# Substitutions in a minibinder against a PD(D/E)XK endonuclease domain-containing protein

The target is a PD(D/E)XK endonuclease domain-containing protein.

Target sequence: MAREVRLWEWLRDGLRGVEGLHMRRVENLVSEGDPDVDGCWKGRYFELELKGCDRPARDGRLDFDVRQSQVVWHRRRWKCGGNVWLYVRVGKGRDVRRYLVPGSKTALVKEGVTEETLASMSVLPSDHRPADLLACAVDSTPYR

Starting binder: GVEEMLSVLSPEELRFYRFYASLARRRARSARSPAEAEDAIRIGGRLFIDFVAETYARNGYSDEEVYALFREEVLRGR

Co-folded model of the target and the binder:
């Protein structure tokens, strides 16, 4: 929760002033599995589910508390051609790593993955800038 | 040339050069038209230029020269 807020703030602050971008954090008390963030950049829509994990469990796997309803929602949206992503923060302080995972792989993250596996699923380097996320998030075609 | 321009980049900058080129190449390969492929290269080039702006400016290279370096790298892998 606090980690998701910090990830949102990093995105919001890092993308402030980008021309043609509208992005908001969504709070939905009725629907299940809806992504936390939606955005539109120059006519291209994208959706992000934000998650955070400070450190792995003893077995080396990361637990992002991904819900089955989120897996279902991401799969449906991805199958329709939607730009839906899981966006995750690992670690804290100055050692924060961030990964952008195609929505088609949300189920794998729910099962628990090592950071090495997570990095292999990510379309971005762990130390990317917010602008790099935006450029990838609006176009899932290369990752289908 | 290319070797001289790349020699001024830090290891981090060189790593991101390769990342941006790879991203642009993937998008260009999946493009539905030549125009869409060219847009993918432009976007990747802008990301790279913005990333290395201070480094290349202090070494006397223009944005146009930096873009030419980038574009050649993307097209080399097609």
């Amino acid at each position: 929760m606090a980690r998701e807020v910090r990830l949102w703030e990093w995105l919001r602050d890092g993308l402030r002033g980008v021309e043609g971008l509208h992005m908001r954090r969504v709070e939905n008390l009725v629907s299940e599995g809806d992504p936390d963030v939606d955005g539109c950049w120059k006519g291209r829509y994208f959706e992000l589910e934000l998650k955070g994990c400070d450190r792995p469990a003893r077995d080396g796997r990361l637990d992002f508390d991904v819900r089955q309803s989120q897996v279902v929602w991401h799969r449906r949206r991805w199958k329709c051609g939607g730009n839906v992503w899981l966006y995750v923060r690992v670690g804290k302080g100055r050692d924060v790593r961030r990964y952008l995972v195609p929505g088609s792989k949300t189920a794998l993250v729910k099962e628990g993955v090592t950071e090495e596996t997570l990095a292999s699923m990510s379309v971005l380097p762990s130390d990317h800038r917010p602008a790099d996320l935006l450029a990838c998030a609006v176009d899932s075609t290369p990752y289908r | 040339g290319v070797e001289e321009m790349l020699s001024v980049l830090s290891p981090e900058e060189l790593r991101f050069y390769r990342f941006y080129a790879s991203l642009a190449r993937r998008r260009a390969r999946s493009a539905r038209s030549p125009a869409e492929a060219e847009d993918a290269i432009r976007i990747g080039g802008r990301l790279f230029i913005d990333f290395v702006a201070e480094t290349y400016a202090r070494n006397g290279y223009s944005d146009e020269e930096v873009y030419a370096l980038f574009r050649e790298e993307v097209l080399r892998g097609r």

All structures and outcomes here come from computation, and none has been measured in the laboratory.

## Variant 1

What happens with L47H, in the binder's third helix?

Result: The modelled interface deteriorates. Leu47 rests against target Ala131, and its backbone hydrogen-bonds to target Arg129. With histidine, the binder cannot be placed reliably. A polar ring probably suits alanine's methyl group less well than leucine does. The start remains the running best.

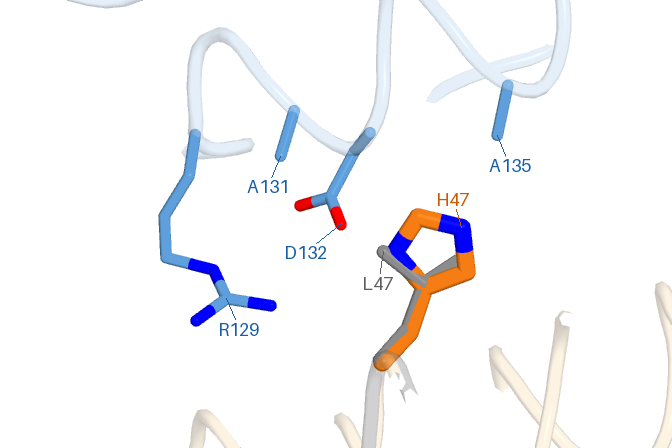
L47H laid onto the earlier pose, with the old side chain gray, the new one orange, and target Arg129, Ala131, Asp132 and Ala135 blue. Each close-up shows one of several predicted models, with close polar atoms joined by dashes; the text counts only contacts that most of the models share.

## Variant 2

How does the binder fare when F16W/F51Y enlarges two aromatic side chains?

Result: The pair makes the modelled interface deteriorate. Phe16, in helix 2, lies against target loop residues Pro125, Asp127 and His128, while Phe51, in helix 3, meets target Arg129. The variant's position is uncertain. This loop may favor plain phenyl rings, though neither substitution is tested alone.

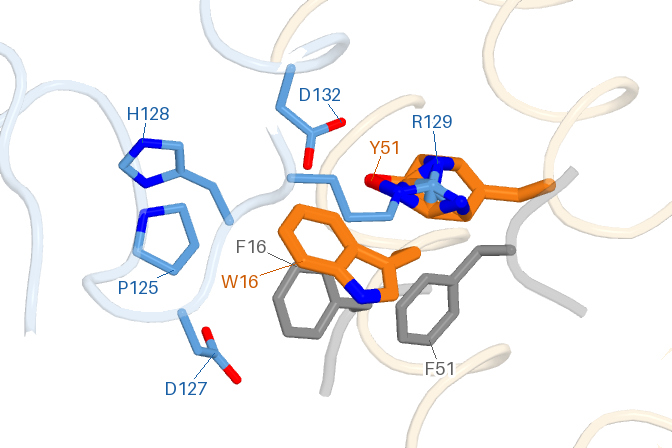
F16W/F51Y beside target Pro125, Asp127, His128 and Arg129.

## Variant 3

What does E12K, a charge reversal in helix 2, do?

Result: The modelled interface improves greatly. Glu12 puts a negative charge near target Asp127, also negative, whereas Lys12 just grazes that residue. With no new salt bridge, the likely benefit is relief of repulsion. This variant becomes the running best.

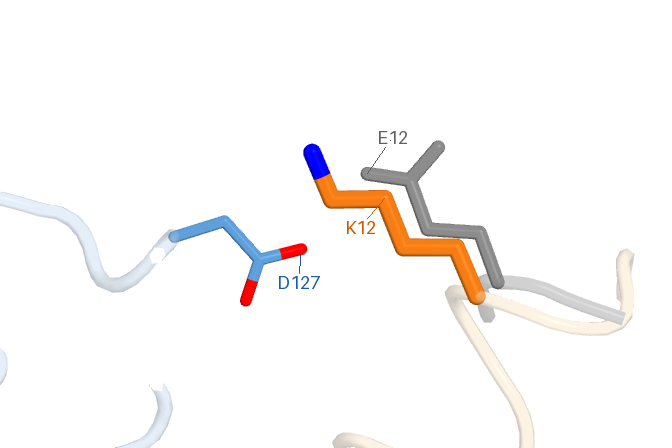
E12K beside target Asp127.

## Variant 4

What follows when A21L/L23Y adds bulk to helix 2?

Result: The modelled interface improves, and both substitutions are kept. Leu23 touches target Cys136, while Tyr23 covers Ala135 too, on the same target helix. Binder Phe19 and Arg27 gain packing against target Asp132 and Asp139 respectively, though Leu47 loses it against target Ala135. Position 21 makes no lasting contact either way, so tyrosine is the likelier, but unproven, cause.

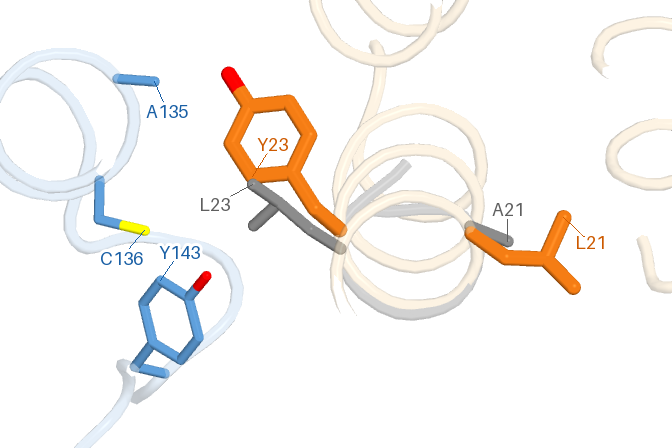
A21L/L23Y with target Ala135, Cys136 and Tyr143.

## Variant 5

And if Y23N puts a small amide in place of that ring?

Result: The modelled interface deteriorates sharply. No dependable arrangement emerges, and asparagine is presumably too short and polar to cover target Ala135 and Cys136 as tyrosine does.

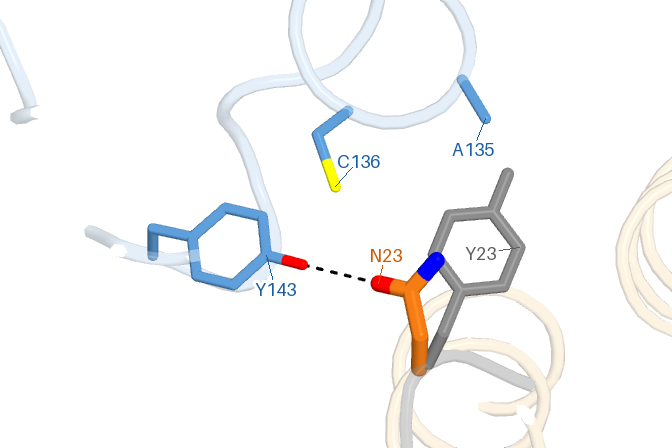
Y23N near target Ala135, Cys136 and Tyr143.

## Variant 6

What comes of F16I/D50Y, spanning helices 2 and 3?

Result: A large deterioration of the modelled interface follows, leaving the binder's placement unresolved. Asp50 only brushes target Arg129, whereas Phe16 sits against target Pro125, Asp127 and His128. Branched isoleucine may fit that loop poorly, but the new tyrosine could also contribute.

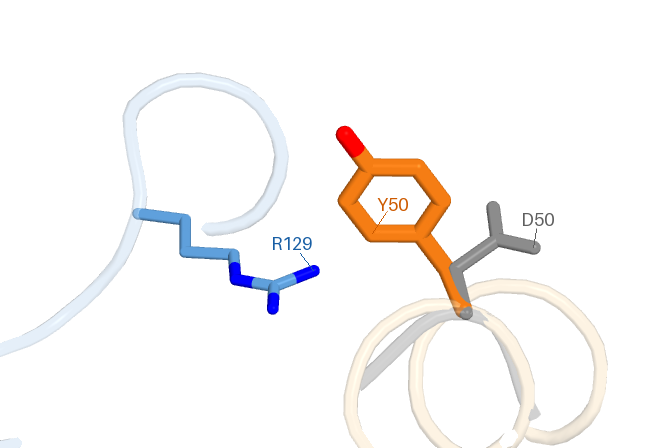
D50Y overlaid on the earlier pose, beside target Arg129.

## Variant 7

Where does Y23Q/R27A/E65D, which shrinks three side chains, take the design?

Result: The modelled interface deteriorates. Gln23 keeps target Cys136 but loses Ala135. Arg27, in helix 2, forms a salt bridge with target Asp139, while Ala27 merely skims target Pro142. Binder Phe19 also loses its packing against target Asp132. Position 65, in helix 4, has no steady contact, so the helix 2 losses probably matter more.

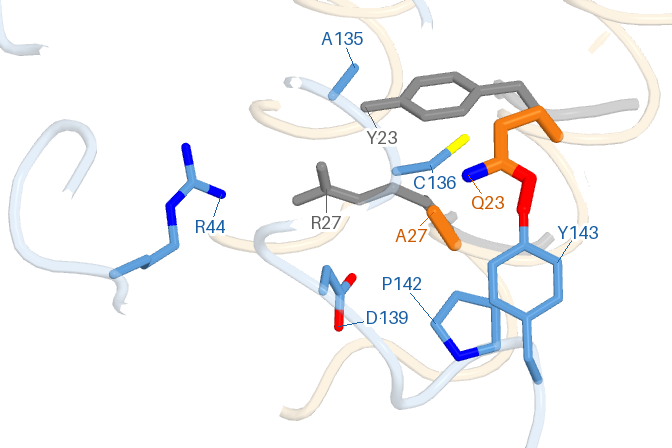
Y23Q/R27A with target Ala135, Cys136, Asp139 and Pro142.

## Variant 8

Does F51V, which stays hydrophobic, make a difference?

Result: The modelled interface deteriorates substantially. Both side chains contact target Arg129, so the partner alone does not explain this. A flat ring plausibly covers more of the arginine and may attract its positive charge.

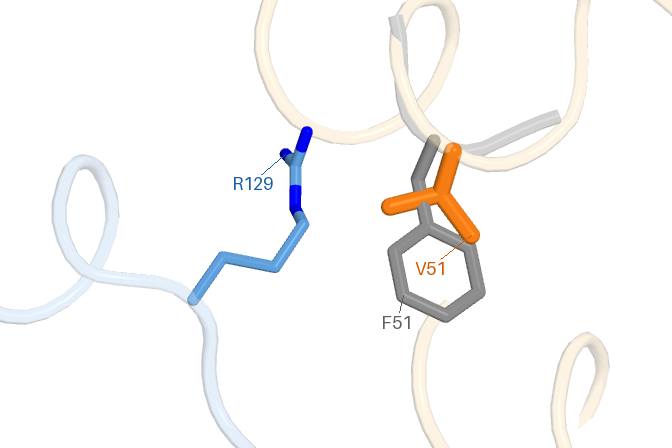
F51V beside target Arg129.

## Variant 9

What about R26K/D50A/F51I?

Result: Together they make the modelled interface deteriorate severely, with no trustworthy placement. Beforehand, Arg26 in helix 2 only grazes target Pro142 and Tyr143, as Asp50 does target Arg129. Given F51V, removing the Phe51 ring from that arginine is a reasonable suspect, though it is not isolated here.

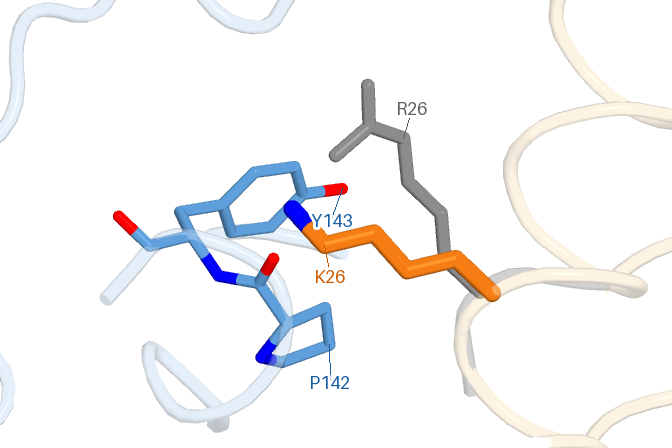
R26K overlaid on the earlier pose, near target Pro142 and Tyr143.

## Variant 10

How do the two new charges of G1D/Y23R play out?

Result: The modelled interface deteriorates greatly, and the binder's position becomes uncertain. Gly1, at the binder's amino terminus, has no stable contact. More probably, charged Arg23 suits target Ala135 and Cys136, both largely nonpolar, less well than tyrosine.

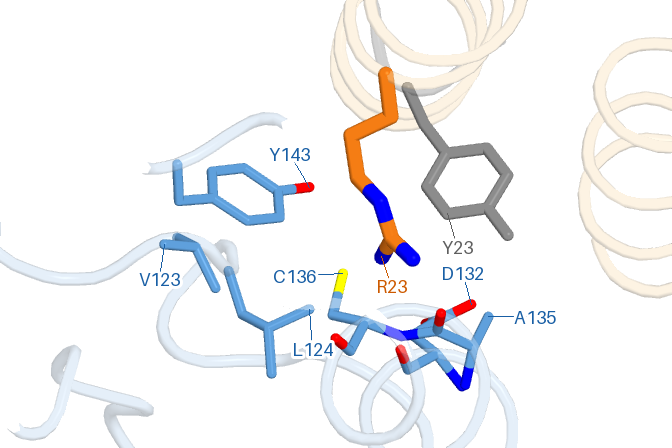
Y23R overlaid on the earlier pose, near target Leu124, Asp132, Ala135 and Cys136.

## Variant 11

What is the effect of G1N/I43Y, at the terminus and in helix 3?

Result: The modelled interface improves, giving a new running best. Ile43 has no steady partner, but Tyr43 reaches target Trp41 and Ala135. That added surface may outweigh the packing that binder Arg27 loses against target Asp139. Position 1 makes no lasting contact before or after, and its share is unknown.

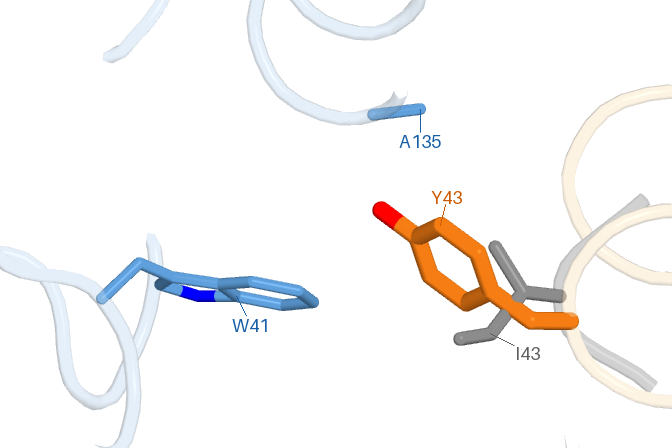
I43Y beside target Trp41 and Ala135.

## Variant 12

Suppose helix 2 receives F16L/Y23K/R27Y: what then?

Result: The modelled interface deteriorates steeply, and no reliable complex is predicted. Gone are the Phe16 ring at the target loop, the Tyr23 ring at target Ala135 and Cys136, and the Arg27 charge paired with target Asp139. Any of these losses could contribute.

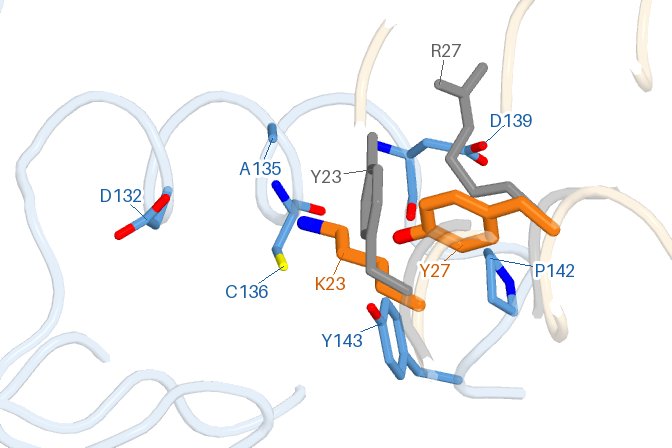
Y23K/R27Y overlaid on the earlier pose, near target Ala135, Cys136, Asp139 and Pro142.

## Variant 13

What happens with S22D/Y43I/R46K, which returns isoleucine to position 43?

Result: The modelled interface improves, and all three substitutions enter the running best. Ile43 gives up target Trp41 and scarcely reaches Ala135, while binder Arg27 again lies against target Asp139. Positions 22 and 46, in helices 2 and 3, have no steady contacts in either form. The contacts do not settle the cause, but Tyr43 is evidently dispensable in this combination.

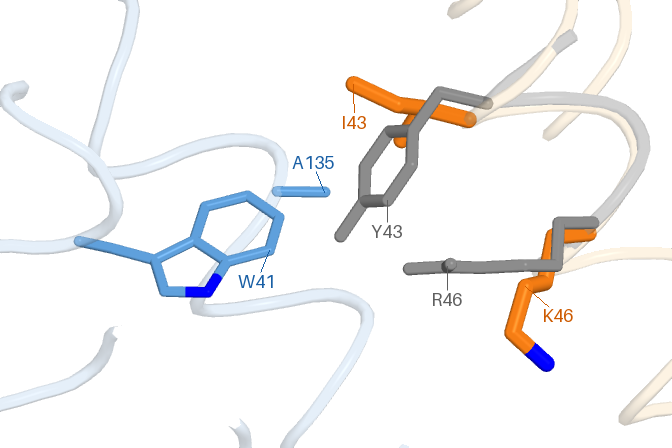
Y43I/R46K with target Trp41 and Ala135.

## Variant 14

How does a more hydrophobic helix 2, through Y23W/R27I, compare?

Result: The modelled interface deteriorates markedly. Trp23 retains target Ala135 but loses Cys136. Ile27 still touches target Asp139 and Pro142, yet cannot form arginine's salt bridge. Ring shape and charge pairing seem to count for more here than hydrophobicity.

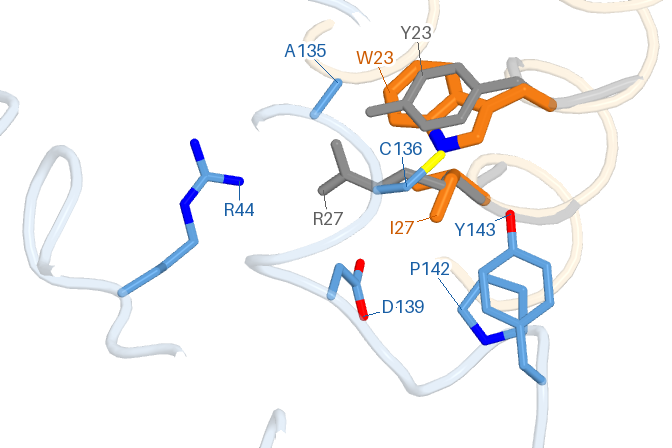
Y23W/R27I with target Ala135, Cys136, Asp139 and Pro142.

## Variant 15

What does R27K/L47H do?

Result: A large deterioration appears in the modelled interface, and the binder finds no convincing position. Lysine keeps the charge that Arg27 offers target Asp139, though with different geometry. Histidine replaces the leucine at target Ala131, a change already unfavorable alone, so lysine's part is unclear.

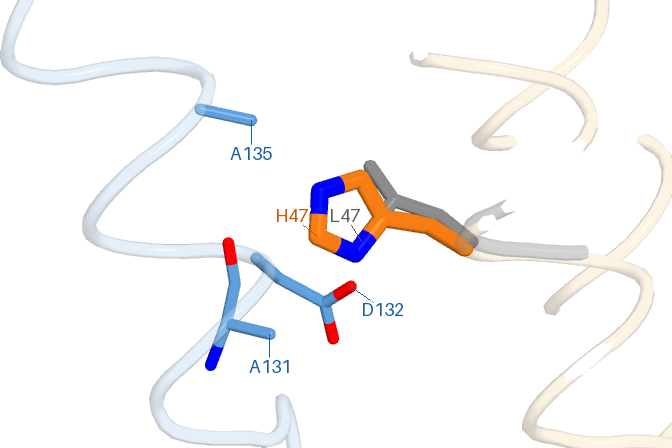
L47H overlaid on the earlier pose, near target Ala131, Asp132 and Ala135.

## Variant 16

How does I43F fare on its own?

Result: The modelled interface deteriorates. Where Ile43 only skims target Ala135, Phe43 settles against both it and target Trp41. However, binder Arg26 loses its hydrogen bond to the backbone of target Pro142. Both rings tried at position 43 coincide with a lost helix 2 contact, suggesting that bulk here shifts the fit elsewhere.

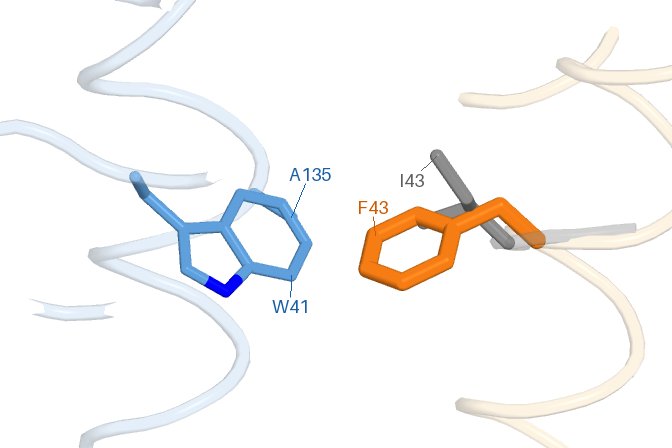
I43F beside target Trp41 and Ala135.

## Variant 17

What follows when Y23K/Y56L replaces two tyrosines?

Result: The modelled interface deteriorates heavily, leaving the complex ill defined. Tyr56, in helix 3, has no steady target contact, though it might support the fold. Losing the Tyr23 ring over target Ala135 and Cys136 is the likelier explanation, in line with its other replacements.

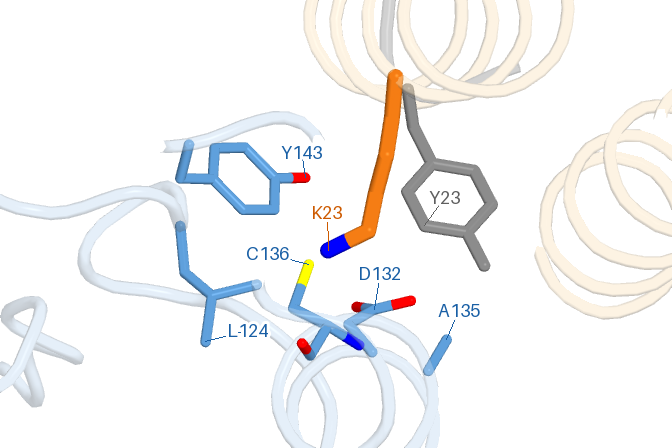
Y23K overlaid on the earlier pose, near target Leu124, Asp132, Ala135 and Cys136.

## What this target wants from a binder

The best design overall is variant 13, which carries G1N/E12K/A21L/S22D/L23Y/R46K. Its interface is confidently predicted and greatly improved over the start.

Final binder: NVEEMLSVLSPKELRFYRFYLDYARRRARSARSPAEAEDAIRIGGKLFIDFVAETYARNGYSDEEVYALFREEVLRGR

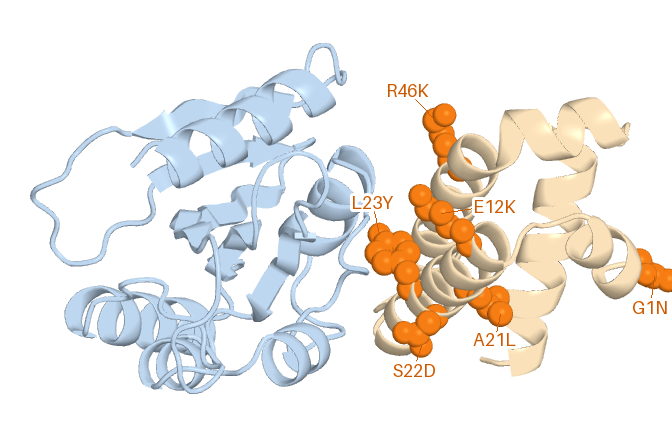
The final complex, with the target pale blue, the binder pale orange and side chains that differ from the start as orange spheres.

The predictions favor a binder whose second and third helices cover the target from Leu124 to Pro142. They prefer phenylalanine at binder positions 16 and 51 against the target loop, tyrosine at 23 across target Ala135 and Cys136, and leucine at 47 on target Ala131. Binder Phe19, never varied, adds packing against target Leu124, Pro125 and Asp132.

Around this core, the favored design pairs binder Arg27 with target Asp139, despite nearby target Arg44, and binder Arg26 with the backbone of target Pro142. Binder Arg15 and Glu36 form salt bridges with target Asp127 and Arg44 respectively, and binder Tyr20 hydrogen-bonds to target Asp132, although no variant tests these three.

The predictions argue against an acidic residue at binder position 12, histidine at 47, and small side chains at 23 or 51. Charge at 23 and replacements of Phe16 or Arg27 also fare poorly, though they are tried only in combinations. A ring at 43 has mixed outcomes, so a new contact is best weighed against what the rest of the modelled interface loses.